Mutations in a minibinder against the glycosyltransferase TuaG

The surface covered by the binder consisted largely of loops, bordered by strand and helix, and mixed aromatic and aliphatic side chains with polar residues and exposed backbone. It belonged to TuaG, a teichuronic acid biosynthesis glycosyltransferase from Bacillaceae. All structures and binding effects were computed, not measured.

Target sequence: MGPKVSIIIPFYNCAFVDQAIKSALNQTYENVEVIVVDDGSTSHTAKIESFKDKIVYIRKENGGTATAINTGLFTATGEYIAWLSSDDYFVPEKISKQLNFMKQRHIDASFTNFDYINKDNQVLIPWCCKRFSNLEEVYNAYLTYNAINGCTILIKKKIFDEIGIFSPDFRYTHDYEMWFRMLVNGYEIHYYDEALTKFRSHEKSGTSRYQNEMREEMKTIEFHYRPLLQKYISKSQSNPSQD

Starting binder, 64 residues: GRFQVLLGDPEVAERWRAFFERRLAELEAAPDSEEVREEIAEVREALEAIDRDPAAVGVFLPSK

Predicted starting complex, target first:
């Protein structure tokens, strides 16, 4: 049996949580552990009941997505971690394909492309984002924008043991901060050229207030990390044999 | 968290432009509300930014 993969599903009042859980349980890769972290939901919890014999279910007081993912990380027994938002879903071959890519190339962290879907699972935009040609393009993207969708990652759990967990201080951008933290500390995140996640569009529910808080978090993260990343890139270009 | 889709790739930019154009038409046909007006403004801003310089535009998708 291949290495165990823990799929962490943070859940807070999501109407699509049953689809997310089903997609995680129906992976063609067999050695999967599905961990649902209920971040204090008051609705849609009944949708989990039929899966409880097949998943690890943890309920906690509401603390935000970072705290839910971190609870999942603490609970996880897998060698690899995947993150699946409760309103998204994976294609059946997501774990098998992405893990095979990583194993063949001795890679510890990767991300993929994805499709943008509506509430009825219809594809609105296939292959939504840039197809990266190499690792240098990923590093350079982070000098200008947040290029990695957290619901596309597959990452060795040991990395979190080495650099720490998601920061709850970043309510909306804890993933962006984590990817920067990995990159500036020399943890490569490789692009796998497949679209393996269905990323669901919602009707507009955010307010201007949440967008402003998110922008302020991003500015804080970028101010700290972009100079460090530029320094790292410059060092790596001067010493290409260092890994 | 939140991530961006960089629209500098011409095929990606065209797919997102087509999506935003369809979305705008849907919103303009919808019953008037504060939420609809707010999204119309956001979609129009996105389309204008793509028209100016798609290479400089990221589309923000909410983390969940």

The binder's first strand made backbone hydrogen bonds with target Asn146 and Tyr172. Its first helix lay against target Tyr116 and the loop around Ile125, while its second strand and C-terminus reached target Phe199. Each design was one mutation away from the incumbent, the best design up to that point, and was compared with it.

(1) The first design had valine in place of Ser63, a second-strand residue that only grazed target Trp83, Tyr172 and Asp175. When this was tried, modelled binding held steady, and the starting binder remained the incumbent. Valine packed against target Tyr172 and Met214, but binder Gly1 lost its backbone bond with Tyr172 and binder Lys64 left target Ser85. The gains and losses may have cancelled.

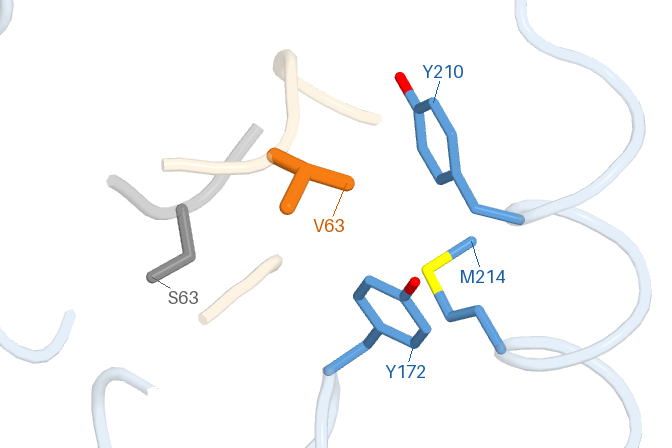
Valine (orange) in place of Ser63 (gray, from the old binder laid onto the new pose), with target Tyr172, Tyr210 and Met214 in blue. Only one of the repeated predictions is pictured each time, with dashes for its possible hydrogen bonds; the discussion ignores those that don't recur across predictions.

(2) Phenylalanine was put in place of Leu61, which rested on target Phe114, Tyr116 and Phe199 from the second strand. Predicted affinity showed no departure from the incumbent, and leucine was kept. The ring met Tyr116 and Phe199 but not Phe114, and binder Gly1 and Gln4 each lost a hydrogen bond to the target. This aromatic patch apparently accepted a larger nonpolar group without rewarding it.

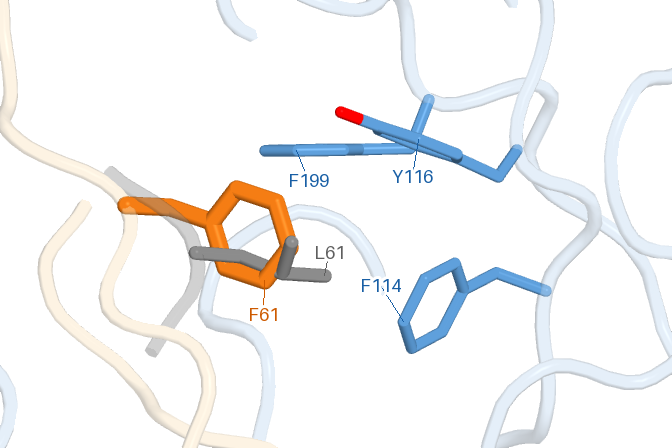
Phenylalanine in place of Leu61, with target Phe114, Tyr116 and Phe199.

(3) This design carried threonine in place of Gly58, a second-strand residue with no consistent target contact. Owing to the mutation, the modelled complex strengthened, and the design became the incumbent. Threonine lay against target Tyr145, and binder Leu6 gained both packing and a backbone hydrogen bond with target Lys130. A β-branched side chain probably offered the tyrosine ring a surface that glycine lacked, and may also have steadied the strand.

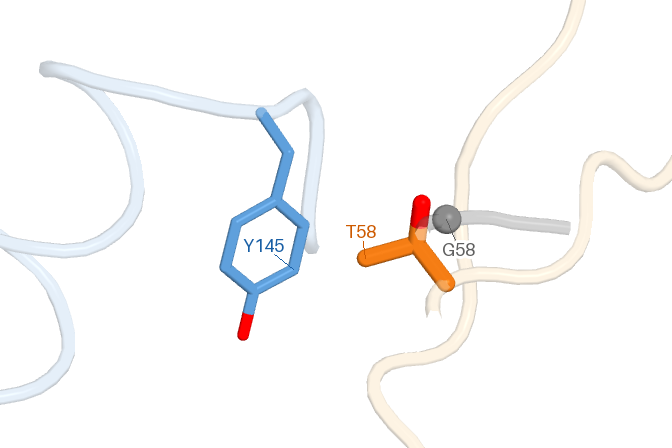
Threonine in place of Gly58, with target Tyr145.

(4) In the first helix, tyrosine stood in place of Phe19, whose ring touched target Tyr116, Leu124 and Ile125. The change was neutral for predicted binding and was not retained. Tyrosine kept the same partners, although binder Leu6 lost its contacts with target Lys130. The ring common to both residues presumably did the packing, with little added by the hydroxyl.

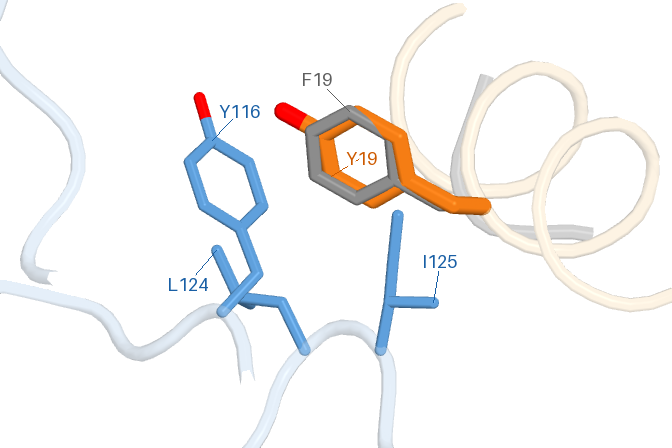
Tyrosine in place of Phe19, with target Tyr116, Leu124 and Ile125.

(5) Phenylalanine was introduced in place of Val5, a first-strand residue lying against target Cys129. Its predicted effect on binding was to weaken it, so valine stayed. The ring reached target Cys128, Cys129 and Tyr145, and binder Arg23 gained a salt bridge with target Glu203. However, binder Gln4 and Leu6 lost hydrogen bonds to the backbone of target Asn146 and Lys130, respectively. The added bulk may have disturbed the seating of the strand.

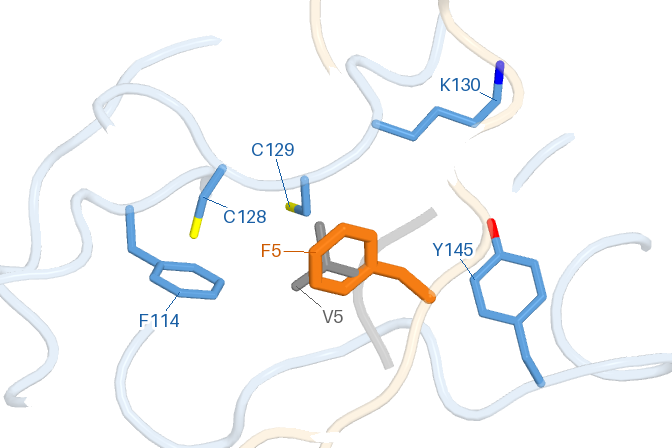
Phenylalanine in place of Val5, with target residues including Cys128, Cys129 and Tyr145.

(6) Phenylalanine was next put in place of Val12, which touched target Cys129 from the first helix. In this binder, the mutation reduced computed binding and was discarded. The ring contacted target Cys128 as well as Cys129, while binder Leu6 lost its backbone bond with target Lys130. As at position 5, the space beside these cysteines seemed better suited to a small side chain.

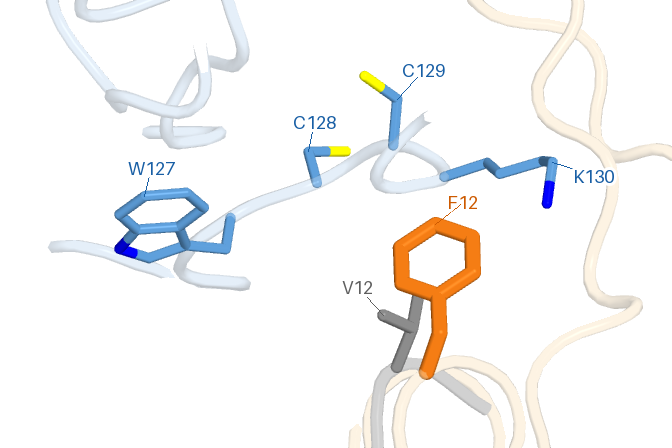
Phenylalanine in place of Val12, with target Trp127, Cys128, Cys129 and Lys130.

(7) At the C-terminus, valine stood in place of Lys64. The lysine had touched target Ser85, Asp87 and Phe199, formed a salt bridge with Asp88 and hydrogen-bonded to the backbone of Arg200. When valine was tried, binding held steady in the model, and the incumbent was unchanged. Valine settled against target Thr65 and Ser85, and binder Leu6 disengaged from target Lys130. The lysine's polar contacts were perhaps worth little at a mobile chain end, where water competes for them.

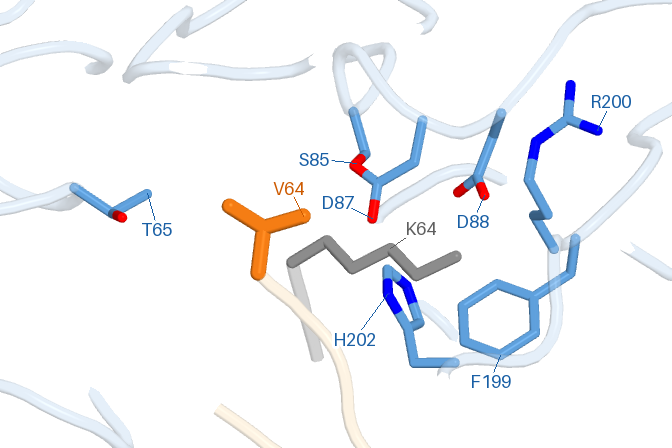
Valine in place of Lys64, with target residues including Thr65, Ser85, Asp87 and Asp88.

(8) This design had asparagine in place of Leu6, a first-strand residue that lay against target Lys130 and Tyr145 and shared a backbone hydrogen bond with Lys130. Predicted affinity improved over the incumbent, and the mutation was carried forward alongside Thr58. Asparagine retained only the Tyr145 contact. Binder Arg15 also lost a hydrogen bond to target Pro126, and binder Lys64 no longer packed against target Ser85 or Asp87. These contact changes did not explain the gain.

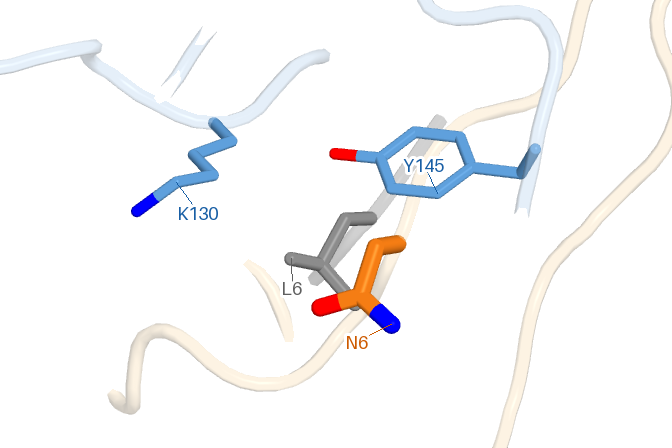
Asparagine in place of Leu6, with target Lys130 and Tyr145.

(9) Lysine was put in place of Asp9, a loop residue hydrogen-bonded to the backbone of target Arg131. Owing to this mutation, the predicted complex weakened greatly, and aspartate was kept. The binder could not be placed reliably on the target, so its new contacts were unknown. Charge reversal near target Lys130 and Arg131, together with removal of a hydrogen-bond acceptor, was a plausible cause.

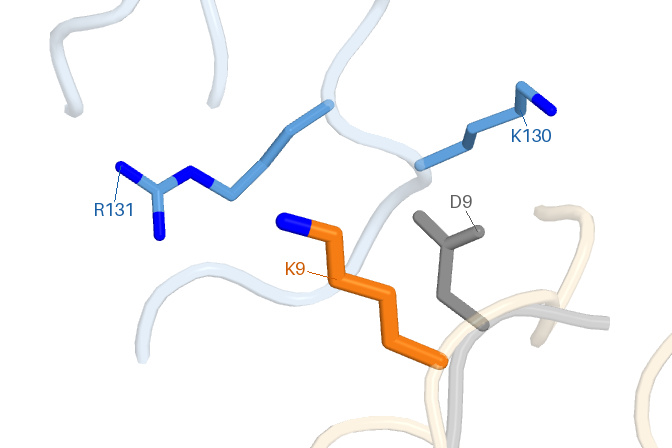
Lysine in place of Asp9, with target Lys130 and Arg131.

(10) At the N-terminus, asparagine stood in place of Gly1, which in the incumbent only brushed target Tyr172, His174 and Asp175. The change was neutral for computed binding and was not adopted. Asparagine reached target Trp83, while binder Arg15 lost contact with target Ile125. One modest contact may simply have been traded for another.

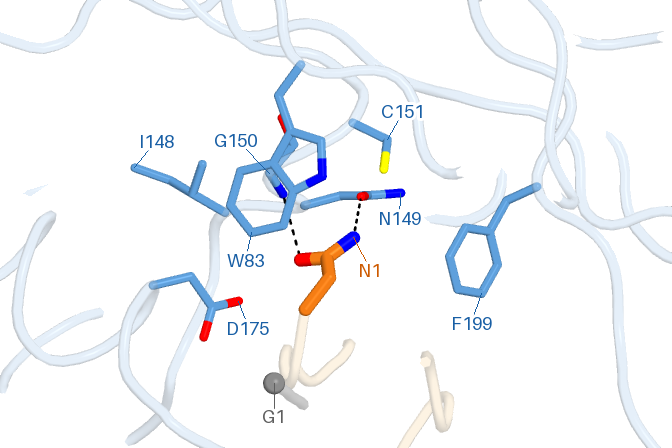
Asparagine in place of Gly1, with target residues including Trp83, Asn149 and Asp175.

(11) Asparagine was introduced in place of Asp9, the loop residue bonded to the backbone of target Arg131. What this did to predicted binding was weaken it greatly, and the incumbent stood. Although close to aspartate in size and shape, asparagine made no lasting target contact. Taken with design 9, this suggested that the negative charge itself mattered, probably by strengthening the hydrogen bond and complementing the basic target loop.

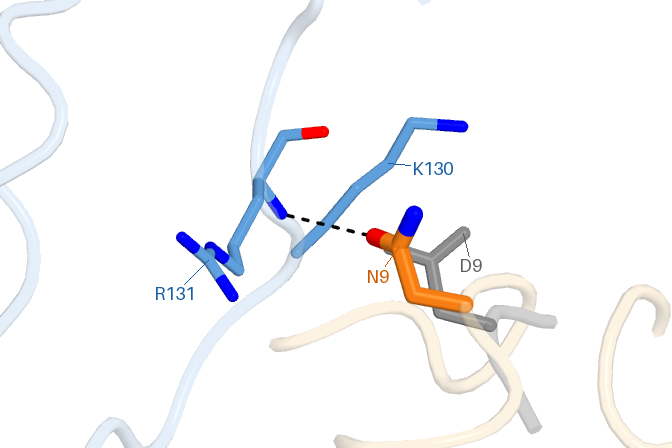
Asparagine in place of Asp9, with target Lys130 and Arg131.

(12) This design carried valine in place of Leu61, the second-strand residue on target Phe114, Tyr116 and Phe199. In this binder, the mutation did not appreciably alter modelled binding, and leucine remained. Like phenylalanine, valine kept Tyr116 and Phe199 and gave up Phe114. Nonpolar character appeared to count for more here than exact size.

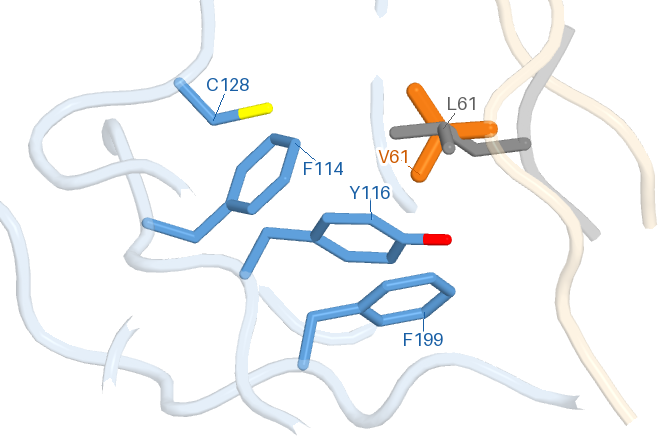
Valine in place of Leu61, with target Phe114, Tyr116, Cys128 and Phe199.

(13) Arginine was then put in place of Leu61, facing the same target rings of Phe114, Tyr116 and Phe199. When it was tried, predicted binding dropped, and the design was set aside. Arginine touched only Phe199 and the binder shifted, with its Arg15, Thr58 and Phe60 losing contact with target Ile125, Tyr145 and Met218, respectively. A long, charged side chain was probably costly to bury on a patch that had accepted leucine, phenylalanine and valine.

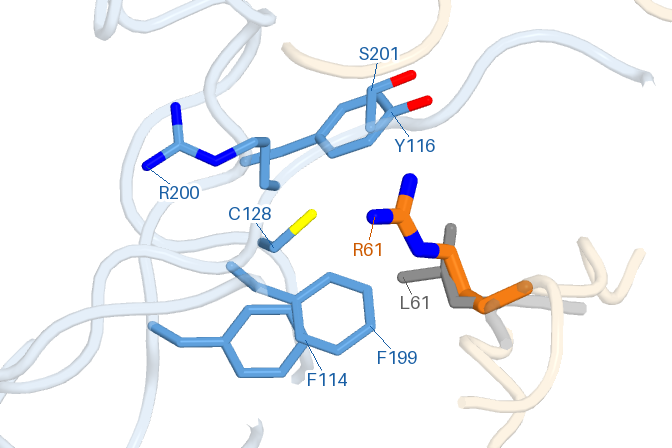
Arginine in place of Leu61, with target residues including Phe114, Tyr116 and Phe199.

(14) In the first strand, asparagine stood in place of Phe3, which sat among target Phe114, Asn146, Ile148, Asn149 and Phe199. Computed affinity showed no departure from the incumbent, which was retained. Asparagine lay against Asn149 and hydrogen-bonded both to it and to the backbone of Asn146, and binder Gly1 gained a hydrogen bond to target Asp175. In this partly polar pocket, the new bonds may have made up for the lost ring.

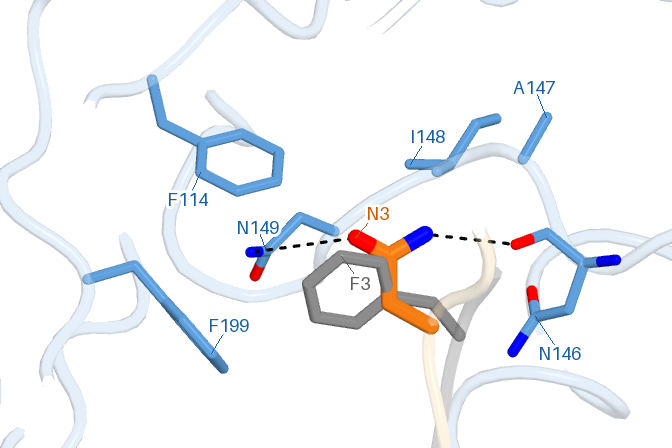
Asparagine in place of Phe3, with target residues including Phe114, Asn146, Ile148 and Asn149.

(15) Phenylalanine was put in place of Arg2, a first-strand residue that touched target Met214 and hydrogen-bonded through its backbone to target Asn146 and Tyr172. Owing to the mutation, the modelled complex strengthened, and the design became the incumbent. Phenylalanine packed against target Asn146, Thr173, Tyr176 and Met218, and its backbone bonded to Asn146 and Asp175. Binder Val5 gained contact with target Cys128, whereas binder Phe3 left target Asn146 and binder Leu61 left target Phe114 and Phe199. A site lined by tyrosine and methionine likely suited an aromatic ring better than a flexible, charged chain.

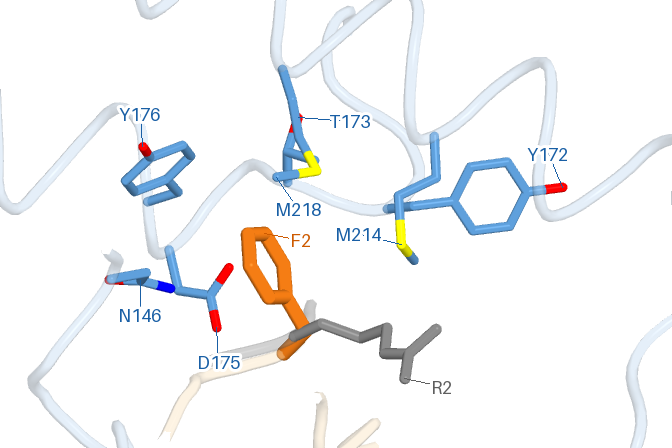
Phenylalanine in place of Arg2, with target residues including Asn146, Thr173, Tyr176 and Met218.

The best design overall was design 15, which combined phenylalanine in place of Arg2, asparagine in place of Leu6 and threonine in place of Gly58. It was predicted to bind far better than the starting binder, and its interface was modelled with confidence.

Final sequence: GFFQVNLGDPEVAERWRAFFERRLAELEAAPDSEEVREEIAEVREALEAIDRDPAAVTVFLPSK

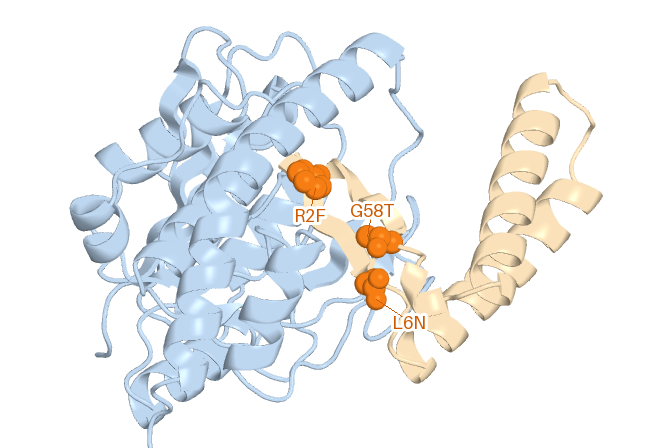
The whole final complex, with the target in pale blue, the binder in pale orange, and the side chains of binder Phe2, Asn6 and Thr58 as orange spheres.

The predictions favored a binder whose first strand hydrogen-bonded to target Asn146 and Tyr172, and whose first helix laid Arg15, Trp16 and Phe19 along the target loop from Leu124 to Cys128. On that framework they preferred an aromatic ring at binder position 2, against target Tyr176 and Met218, and threonine at position 58, against target Tyr145. Asparagine outranked leucine at position 6 for reasons that remained unclear. Aspartate at position 9, beside target Arg131, was the costliest to replace of the residues tested.

Binder position 61 called for a nonpolar side chain near target Tyr116, with latitude in size, and positions 5 and 12 did better with compact valine. Positions 1, 3, 19, 63 and 64 each tolerated the one alternative tried. The predictions disfavored bulky rings at positions 5 and 12 beside target Cys128 and Cys129, arginine at position 61 on the aromatic patch and, most strongly, loss of the acidic side chain at position 9.